Changing a nanobody against a plant glycosyltransferase

The target is a glycosyltransferase 61 catalytic domain-containing protein from Mesangiospermae.

Target sequence: MAPTNLGEIANQKPRLALLLRNGSRSLENEGEVVAMAEEMGFAVEVMRPEKTTELAAIYMVLNRSEVMLGVHGAAMTHFLFMRPGSVFVQIIPIGTEWASETYYGAPARRMGLRYISYKVKAEESSLWKEYGKEHPVVREPGTINARGWEETKRVYLDRQNVRLDLGRFRRTMDRVRRYLESRRPEKVEEEERN

Starting nanobody, numbered sequentially along the chain: EVQLVESGGGLVQPGGSLRLSCTTSTSISGLFATGWYRQAPGKQRELVASIRNDGVPYYADSMKGRFTISRDNARNTVFLEMNNLTTEDTAVYYCNAELVDRLLNGYRYWGQGTQVTVSS

Predicted starting complex, target first:
């Protein structure tokens, strides 16, 4: 439930849970992302869930957080632990849009979360350096997706990493911050004794 | 589990046309992709055409301009229209569906196949 003091709730930094991945679809500049989020006024808690990570530990972090942030992957299913009205920001690598929306984005909205998708640009993807901006893998990922899930997984899920453009990503996080500020109770002084 | 039933195969002369149909046991808008593969005698099964859940079609290069894939979501049916058929198109044609679960595992399902024979 809520903390014991409403005045303290109004003054607390919003908690942001950053769910990081091991291996594929890693966030290559995670330290810069953490630093930027802290500069912007978030209390950042970093998690790296594995198969052996206790579900209760993941629940405790996410249920107390105002924001969940992570790169698309099976761990995004933990959005289920967020409270209604909380923010879910999913970083979506090139070519992963359908699964991101179908299994995590749409359900998060139905649960009452504020869902924000951050679609990675070519320059933010390791695929750009590997293939070049004009290659169909980068320019027209739908053509690779149409070959089937096995090829989609091999190209986009198993081998892609992301490095966020901080200026661009900051604008997304400004939207998050403003949303959370608009939801804060305006309680400055008690009008009656309870 | 997805069940697939093909129909529309048969014997046709070179230059002719056929329309294949595939009815799925589940909503096709909820599948990652649906499509058609074929297997000629002594050859490996090959992709002919697929259509992903958003309706965007894809064709193998050798099918360029002759084949059209489409779907009717309300009837859970995927179609393959084949024109200007040649003897090289003789094969068993299989409907295929791909499901991706919430853990991002992929599963493929196949129909029993429908024979297309192109001969003069």
């Amino acid at each position: 439930m809520a903390p014991t003091n409403l005045g303290e709730i109004a003054n607390q930094k919003p908690r942001l849970a950053l769910l990081l991945r091991n291996g594929s679809r890693s966030l290559e500049n995670e330290g810069e992302v953490v630093a930027m989020a802290e500069e912007m006024g978030f209390a950042v808690e970093v998690m790296r869930p594995e198969k052996t990570t206790e579900l209760a530990a993941i629940y405790m972090v996410l249920n107390r957080s105002e924001v969940m942030l992570g790169v698309h992957g099976a761990a995004m299913t933990h959005f289920l632990f967020m409270r209604p009205g909380s923010v879910f920001v999913q970083i979506i690598p090139i070519g992963t849009e359908w699964a991101s929306e179908t299994y995590y984005g749409a359900p998060a909205r139905r649960m009452g979360l504020r869902y924000i998708s951050y679609k990675v640009k070519a320059e933010e993807s390791s695929l750009w350096k590997e293939y070049g901006k004009e290659h169909p893998v980068v320019r027209e990922p739908g053509t690779i997706n149409a070959r089937g899930w096995e090829e989609t997984k091999r190209v986009y899920l198993d081998r892609q990493n992301v490095r966020l453009d901080l200026g661009r990503f900051r604008r997304t996080m400004d939207r998050v911050r403003r949303y959370l500020e608009s939801r804060r109770p305006e309680k400055v002084e008690e009008e009656e004794r309870n | 589990e997805v069940q697939l039933v093909e129909s529309g195969g048969g014997l046709v002369q070179p230059g002719g046309s056929l329309r294949l149909s595939c009815t799925t046991s589940t909503s096709i808008s909820g599948l990652f992709a649906t499509g058609w593969y074929r297997q000629a005698p002594g050859k490996q099964r090959e992709l002919v055409a697929s259509i992903r859940n958003d309706g965007v079609p894809y064709y193998a290069d050798s099918m360029k301009g002759r084949f059209t894939i489409s779907r009717d979501n309300a009837r859970n049916t995927v179609f393959l229209e084949m024109n200007n058929l040649t003897t090289e198109d003789t094969a068993v044609y299989y409907c295929n569906a791909e499901l991706v679960d919430r853990l991002l595992n992929g599963y493929r399902y196949w129909g029993q196949g429908t024979q297309v024979t192109v001969s003069s």

All structures and binding outcomes here were computed, and none was tested in an experiment.

The first step gave the nanobody methionine in place of Leu31, leucine in place of Tyr58 and arginine in place of Leu103. The predicted effect was negative. Leu58 still lay against the target's Ala146 and Arg147, Met31 still grazed its Trp98, and Arg103 lost a faint contact with its Ala74. These small differences did not identify a cause.

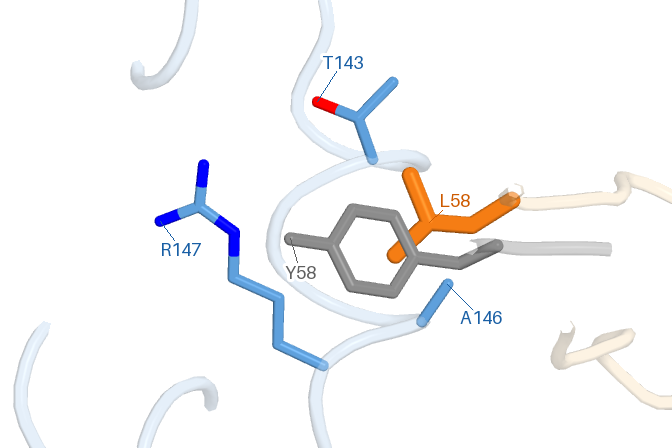
Leucine in place of Tyr58 near the target's Thr143, Ala146 and Arg147, with the old side chain gray, the new one orange and target residues blue. Only one of the repeated predictions is pictured each time, with dashes for its possible hydrogen bonds; only those that persist from model to model count as bonds in the text.

Valine in place of Glu98 and tryptophan in place of Asp101, both in CDR3, were expected to reduce affinity. Glu98 had rested on the target's Gly148 and Trp149 and hydrogen-bonded to the latter's backbone, which a valine side chain cannot do. Asp101 had only brushed the target's Tyr103. The variant could not be placed reliably, so its own contacts were unknown.

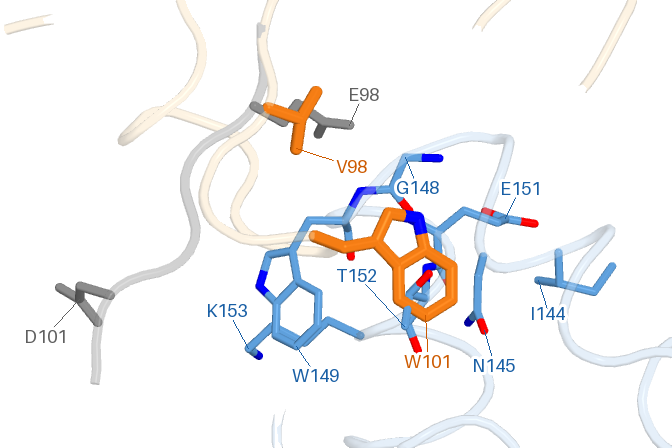
Val98 and Trp101, overlaid on the earlier pose, with the target's Gly148, Trp149 and Thr152.

With glutamate in place of Arg102 and phenylalanine in place of Leu103, predicted affinity held steady. Despite the reversed charge, Glu102 kept arginine's contact with the target's Tyr103 and its backbone hydrogen bond to the target's Tyr104, suggesting that positive charge was dispensable here. Phe103, like leucine, just reached the target's Ala74.

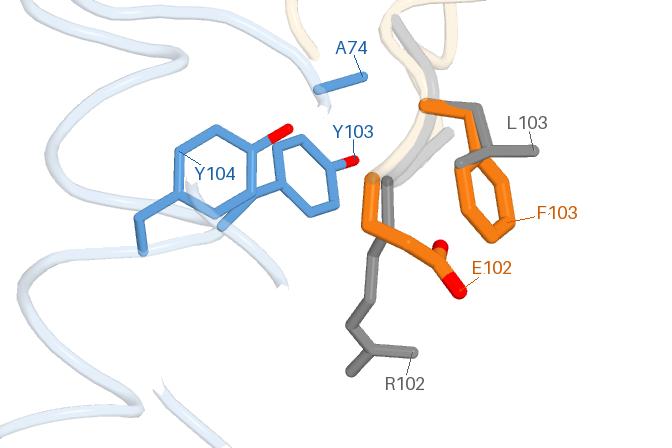
Glu102 and Phe103 beside the target's Ala74, Tyr103 and Tyr104.

The next step paired phenylalanine in place of Leu103 with serine in place of Asn105. The predicted effect was neutral. Phe103 skimmed the target's Ala74 and now its Tyr104, while Ser105 stayed in marginal contact with its Trp149. Both positions seemed peripheral.

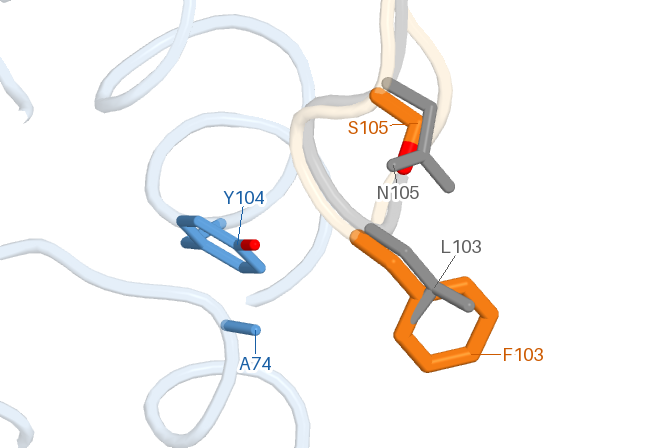
The Phe103 and Ser105 variant near the target's Ala74 and Tyr104.

Valine in place of Phe32 and methionine in place of Leu104 were predicted to destabilize the complex severely. In CDR1, Phe32 had spanned the target's Trp98, Asn145, Gly148, Trp149 and Thr152, a surface valine is probably too small to cover. Leu104 had nestled against the target's His72, Gly73 and Leu157, with a backbone hydrogen bond to its Trp149. No dependable binding arrangement emerged, and either change could have been responsible.

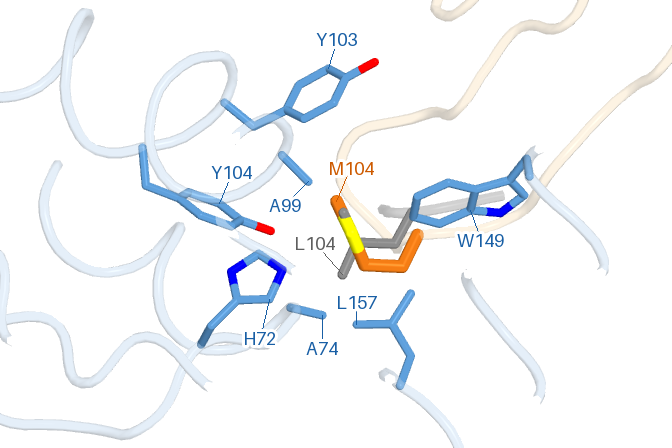
Methionine in place of Leu104 among the target's His72, Tyr104, Trp149 and Leu157.

For proline in place of Gly30 and tyrosine in place of Asp101, the predicted effect was strongly negative. The original residues had only grazed the target's Trp98 and Tyr103, respectively, and the variant's position was uncertain. Contacts therefore explained little, though the changes may have disturbed the loops' shapes.

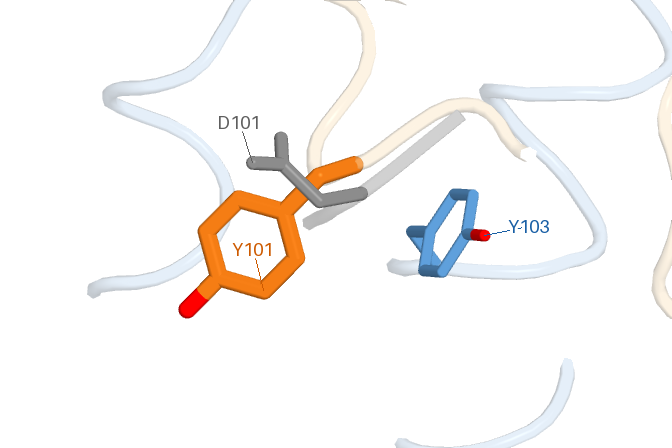
Tyrosine in place of Asp101, overlaid on the earlier pose, near the target's Tyr103.

Glutamate in place of Ser50, glutamate in place of Asp101 and phenylalanine in place of Leu104 were together expected to reduce affinity sharply. Ser50, in CDR2, had hydrogen-bonded to the backbone of the target's Ala146. A longer, charged side chain may not have fitted there, and a ring may have crowded Leu104's niche, but the modelled complex was too uncertain to tell.

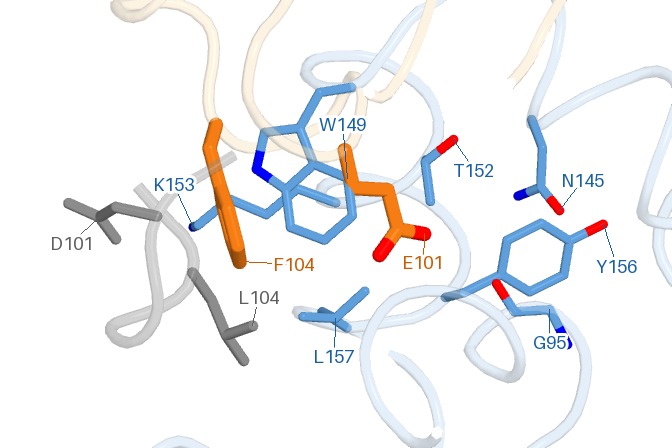
Phe104 and Glu101, overlaid on the earlier pose, with the target's Trp149, Tyr156 and Leu157.

A large loss of predicted affinity followed leucine in place of Phe32 and arginine in place of Leu104. The first removed a ring from between the target's Trp98 and Trp149, and the second put a charge where leucine had met the target's Leu157. Both were plausible costs, though the variant had no trustworthy placement.

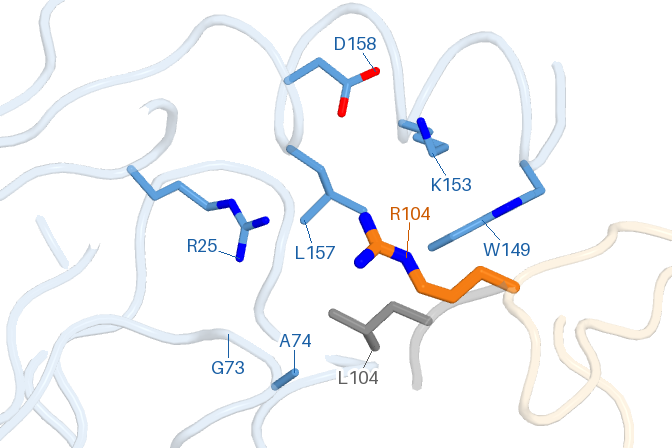
Arginine in place of Leu104 with the target's Arg25, Trp149, Lys153 and Leu157.

Tyrosine in place of Ser50 and alanine in place of Tyr58 were predicted to destabilize the complex. Both original residues had met the target's Ala146, and Tyr58 also its Arg147. The changes added bulk at a small hydrogen-bonding position and stripped away a neighboring ring. Either might have hurt, and how the variant would sit remained unclear.

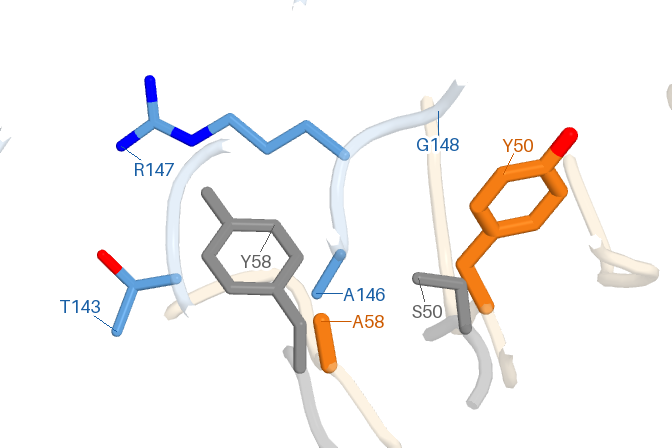
Tyr50 and Ala58 near the target's Ala146, Arg147 and Gly148.

With isoleucine in place of Glu98 and valine in place of Leu104, affinity was expected to fall steeply. Isoleucine offered no polar group for the backbone of the target's Trp149, and valine had less reach toward its His72 and Leu157. These remained inferences, since no convincing complex was modelled.

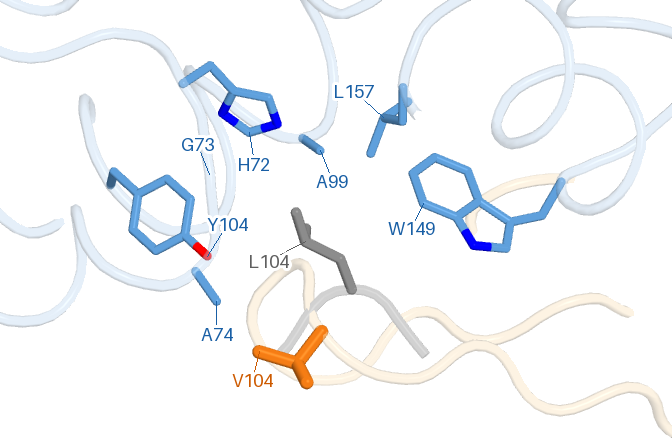
Valine in place of Leu104, overlaid on the earlier pose, with the target's His72, Trp149 and Leu157.

Serine in place of Val56 and tyrosine in place of Arg102 had a positive predicted effect, and this design became the baseline. Tyr102 kept the contact with the target's Tyr103 and the backbone bond to its Tyr104, and an aromatic ring may have suited those neighbors. However, position 56 had no consistent target contact before or after, and Ser50 lost its hydrogen bond, so the source of the gain was unclear.

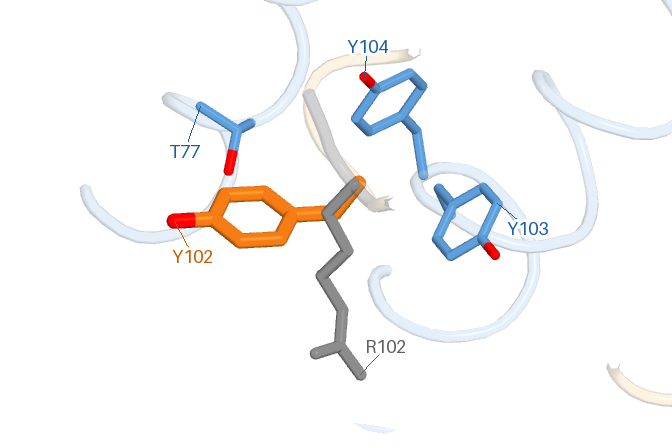
Tyrosine in place of Arg102 beside the target's Thr77, Tyr103 and Tyr104.

On this baseline, glutamine in place of Phe32 and phenylalanine in place of Tyr58 were predicted to destabilize the complex greatly. Gln32 retained the target's Trp98 but lost its Asn145, Gly148 and Trp149, whereas Phe58 preserved the contact with its Ala146. Elsewhere, Val100 slipped off the target's Trp98 and Leu104 gained contact with its Trp149. Losing the ring at 32 seemed the likelier cause.

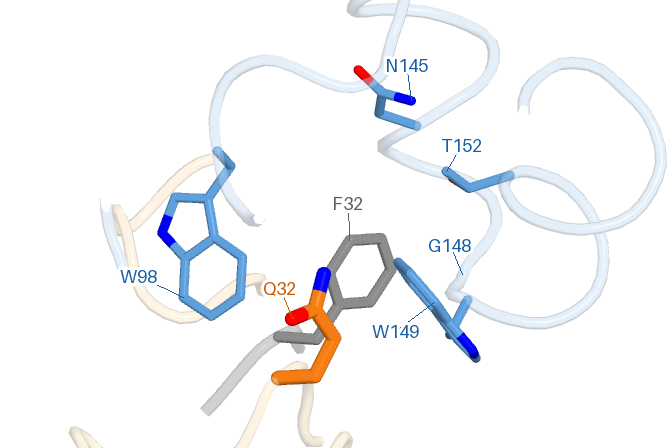
Glutamine in place of Phe32 with the target's Trp98, Asn145, Gly148 and Trp149.

The predicted effect of glutamate in place of Ser50, serine in place of Asp101 and phenylalanine in place of Leu103 was heavily negative. All three original residues had touched the target only lightly, and the variant could not be positioned with confidence. Phe103 had been tolerated earlier, which cast suspicion on the other two changes.

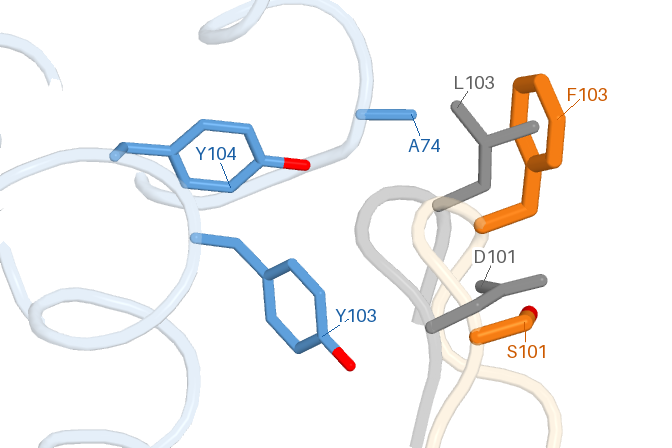
Phe103 and Ser101 near the target's Ala74, Tyr103 and Tyr104.

Alanine in place of Arg52 and glutamine in place of Glu98 were expected to enhance affinity greatly, and both entered the baseline. Ala52 still lay against the target's Asn145 and Ala146, and Gln98 kept the contact with its Gly148 and the bond to the Trp149 backbone. Ser50 regained its hydrogen bond, Phe32 reached the target's Thr152 and Ser56 met its Gly142, although Val100 left its Trp98. Shedding bulk and two charges may have let the nanobody settle closer.

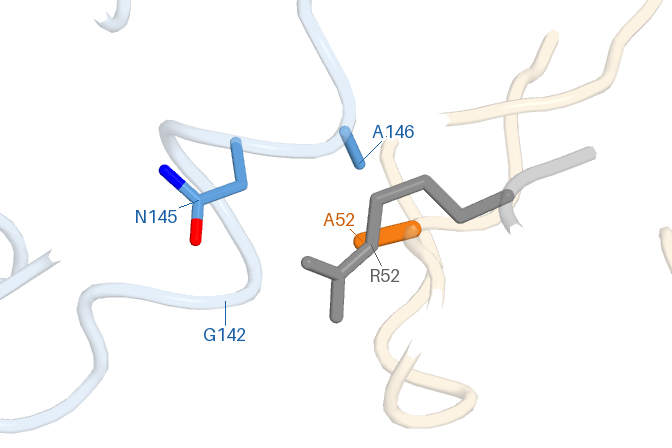
Alanine in place of Arg52 against the target's Gly142, Asn145 and Ala146.

Alanine in place of Ser29, arginine in place of Leu99 and leucine in place of Val100 were predicted to stabilize the complex, and were carried forward. The longer Leu100 added side-chain contact with the target's Trp98 and Tyr103 while keeping its Trp149 and the backbone bond to Tyr103, plausibly filling this aromatic patch better. Ala29 gained a backbone hydrogen bond to the target's Trp98, and Arg99 grazed its Tyr103. Gln98 also leaned on the target's Trp149 and bonded to its Glu150, while Leu104 reached its Tyr104. No single change could be credited.

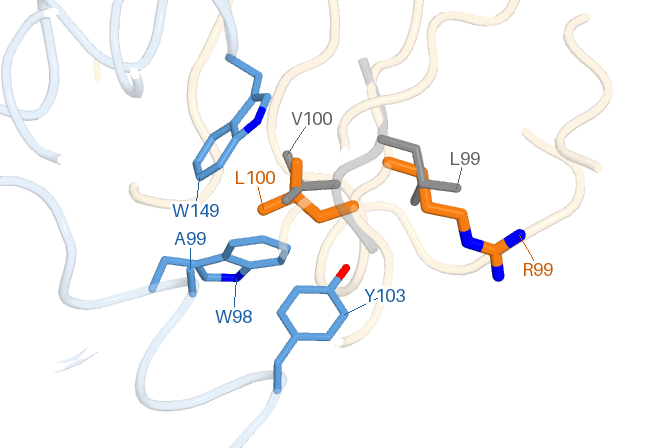
Leu100 and Arg99 with the target's Trp98, Ala99, Tyr103 and Trp149.

Tryptophan in place of Leu31, isoleucine in place of Phe32 and leucine in place of Asn53 were expected to reduce affinity. Positions 31 and 53 met the target's Trp98 much as before, but Ile32 no longer reached its Gly148. Gln98 lost its bond to the target's Glu150, and Leu104 lost the target's Tyr104 and its backbone bond to Trp149. New contacts from Ala33 and Ser56 to the target's Ala146 and Thr143, respectively, apparently did not compensate.

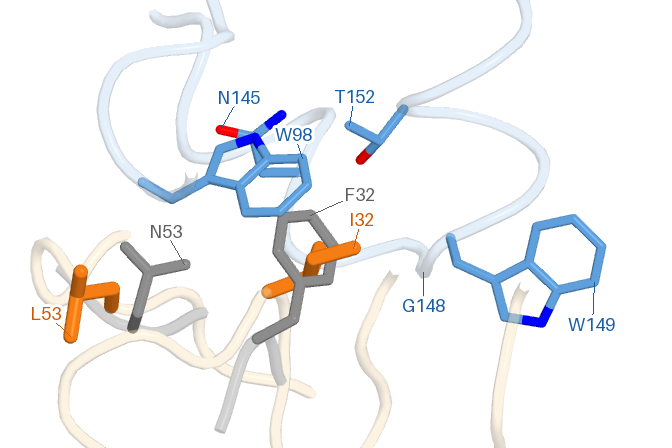
Ile32 and Leu53 with the target's Trp98, Asn145, Gly148, Trp149 and Thr152.

The best design thus carried Ala29, Ala52, Ser56, Gln98, Arg99, Leu100 and Tyr102. Its predicted binding was far better than the starting nanobody's, with a confidently modelled interface that included a salt bridge from its Arg108 to the target's Glu150.

Final nanobody: EVQLVESGGGLVQPGGSLRLSCTTSTSIAGLFATGWYRQAPGKQRELVASIANDGSPYYADSMKGRFTISRDNARNTVFLEMNNLTTEDTAVYYCNAQRLDYLLNGYRYWGQGTQVTVSS

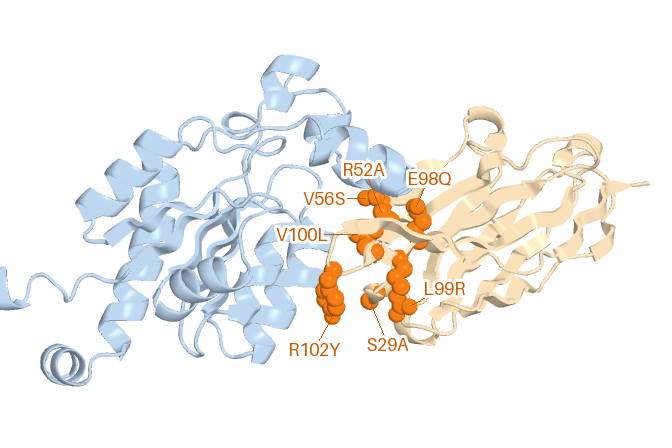
The whole final complex, with the target pale blue, the nanobody pale orange and side chains that differ from the start as orange spheres.

Against this target, the predictions favor covering its Trp98, Tyr103 and Trp149 with hydrophobic side chains: phenylalanine at nanobody position 32 and leucine at 100 and 104. They favor glutamine at 98, to hydrogen-bond with the target's Trp149 backbone and Glu150, and small residues at 50 and 52, flanked by Tyr58, along the target's Asn145 to Arg147. Tyrosine suited position 102, while 103 tolerated phenylalanine.

They disfavor replacing Phe32 or Leu104, enlarging Ser50 or putting a branched hydrophobic residue at 98. Asp101 also seems worth keeping despite its slight contact, since every variant that replaced it fared worse. Each of these changes came with others, so the preferences remain inferences from predicted complexes.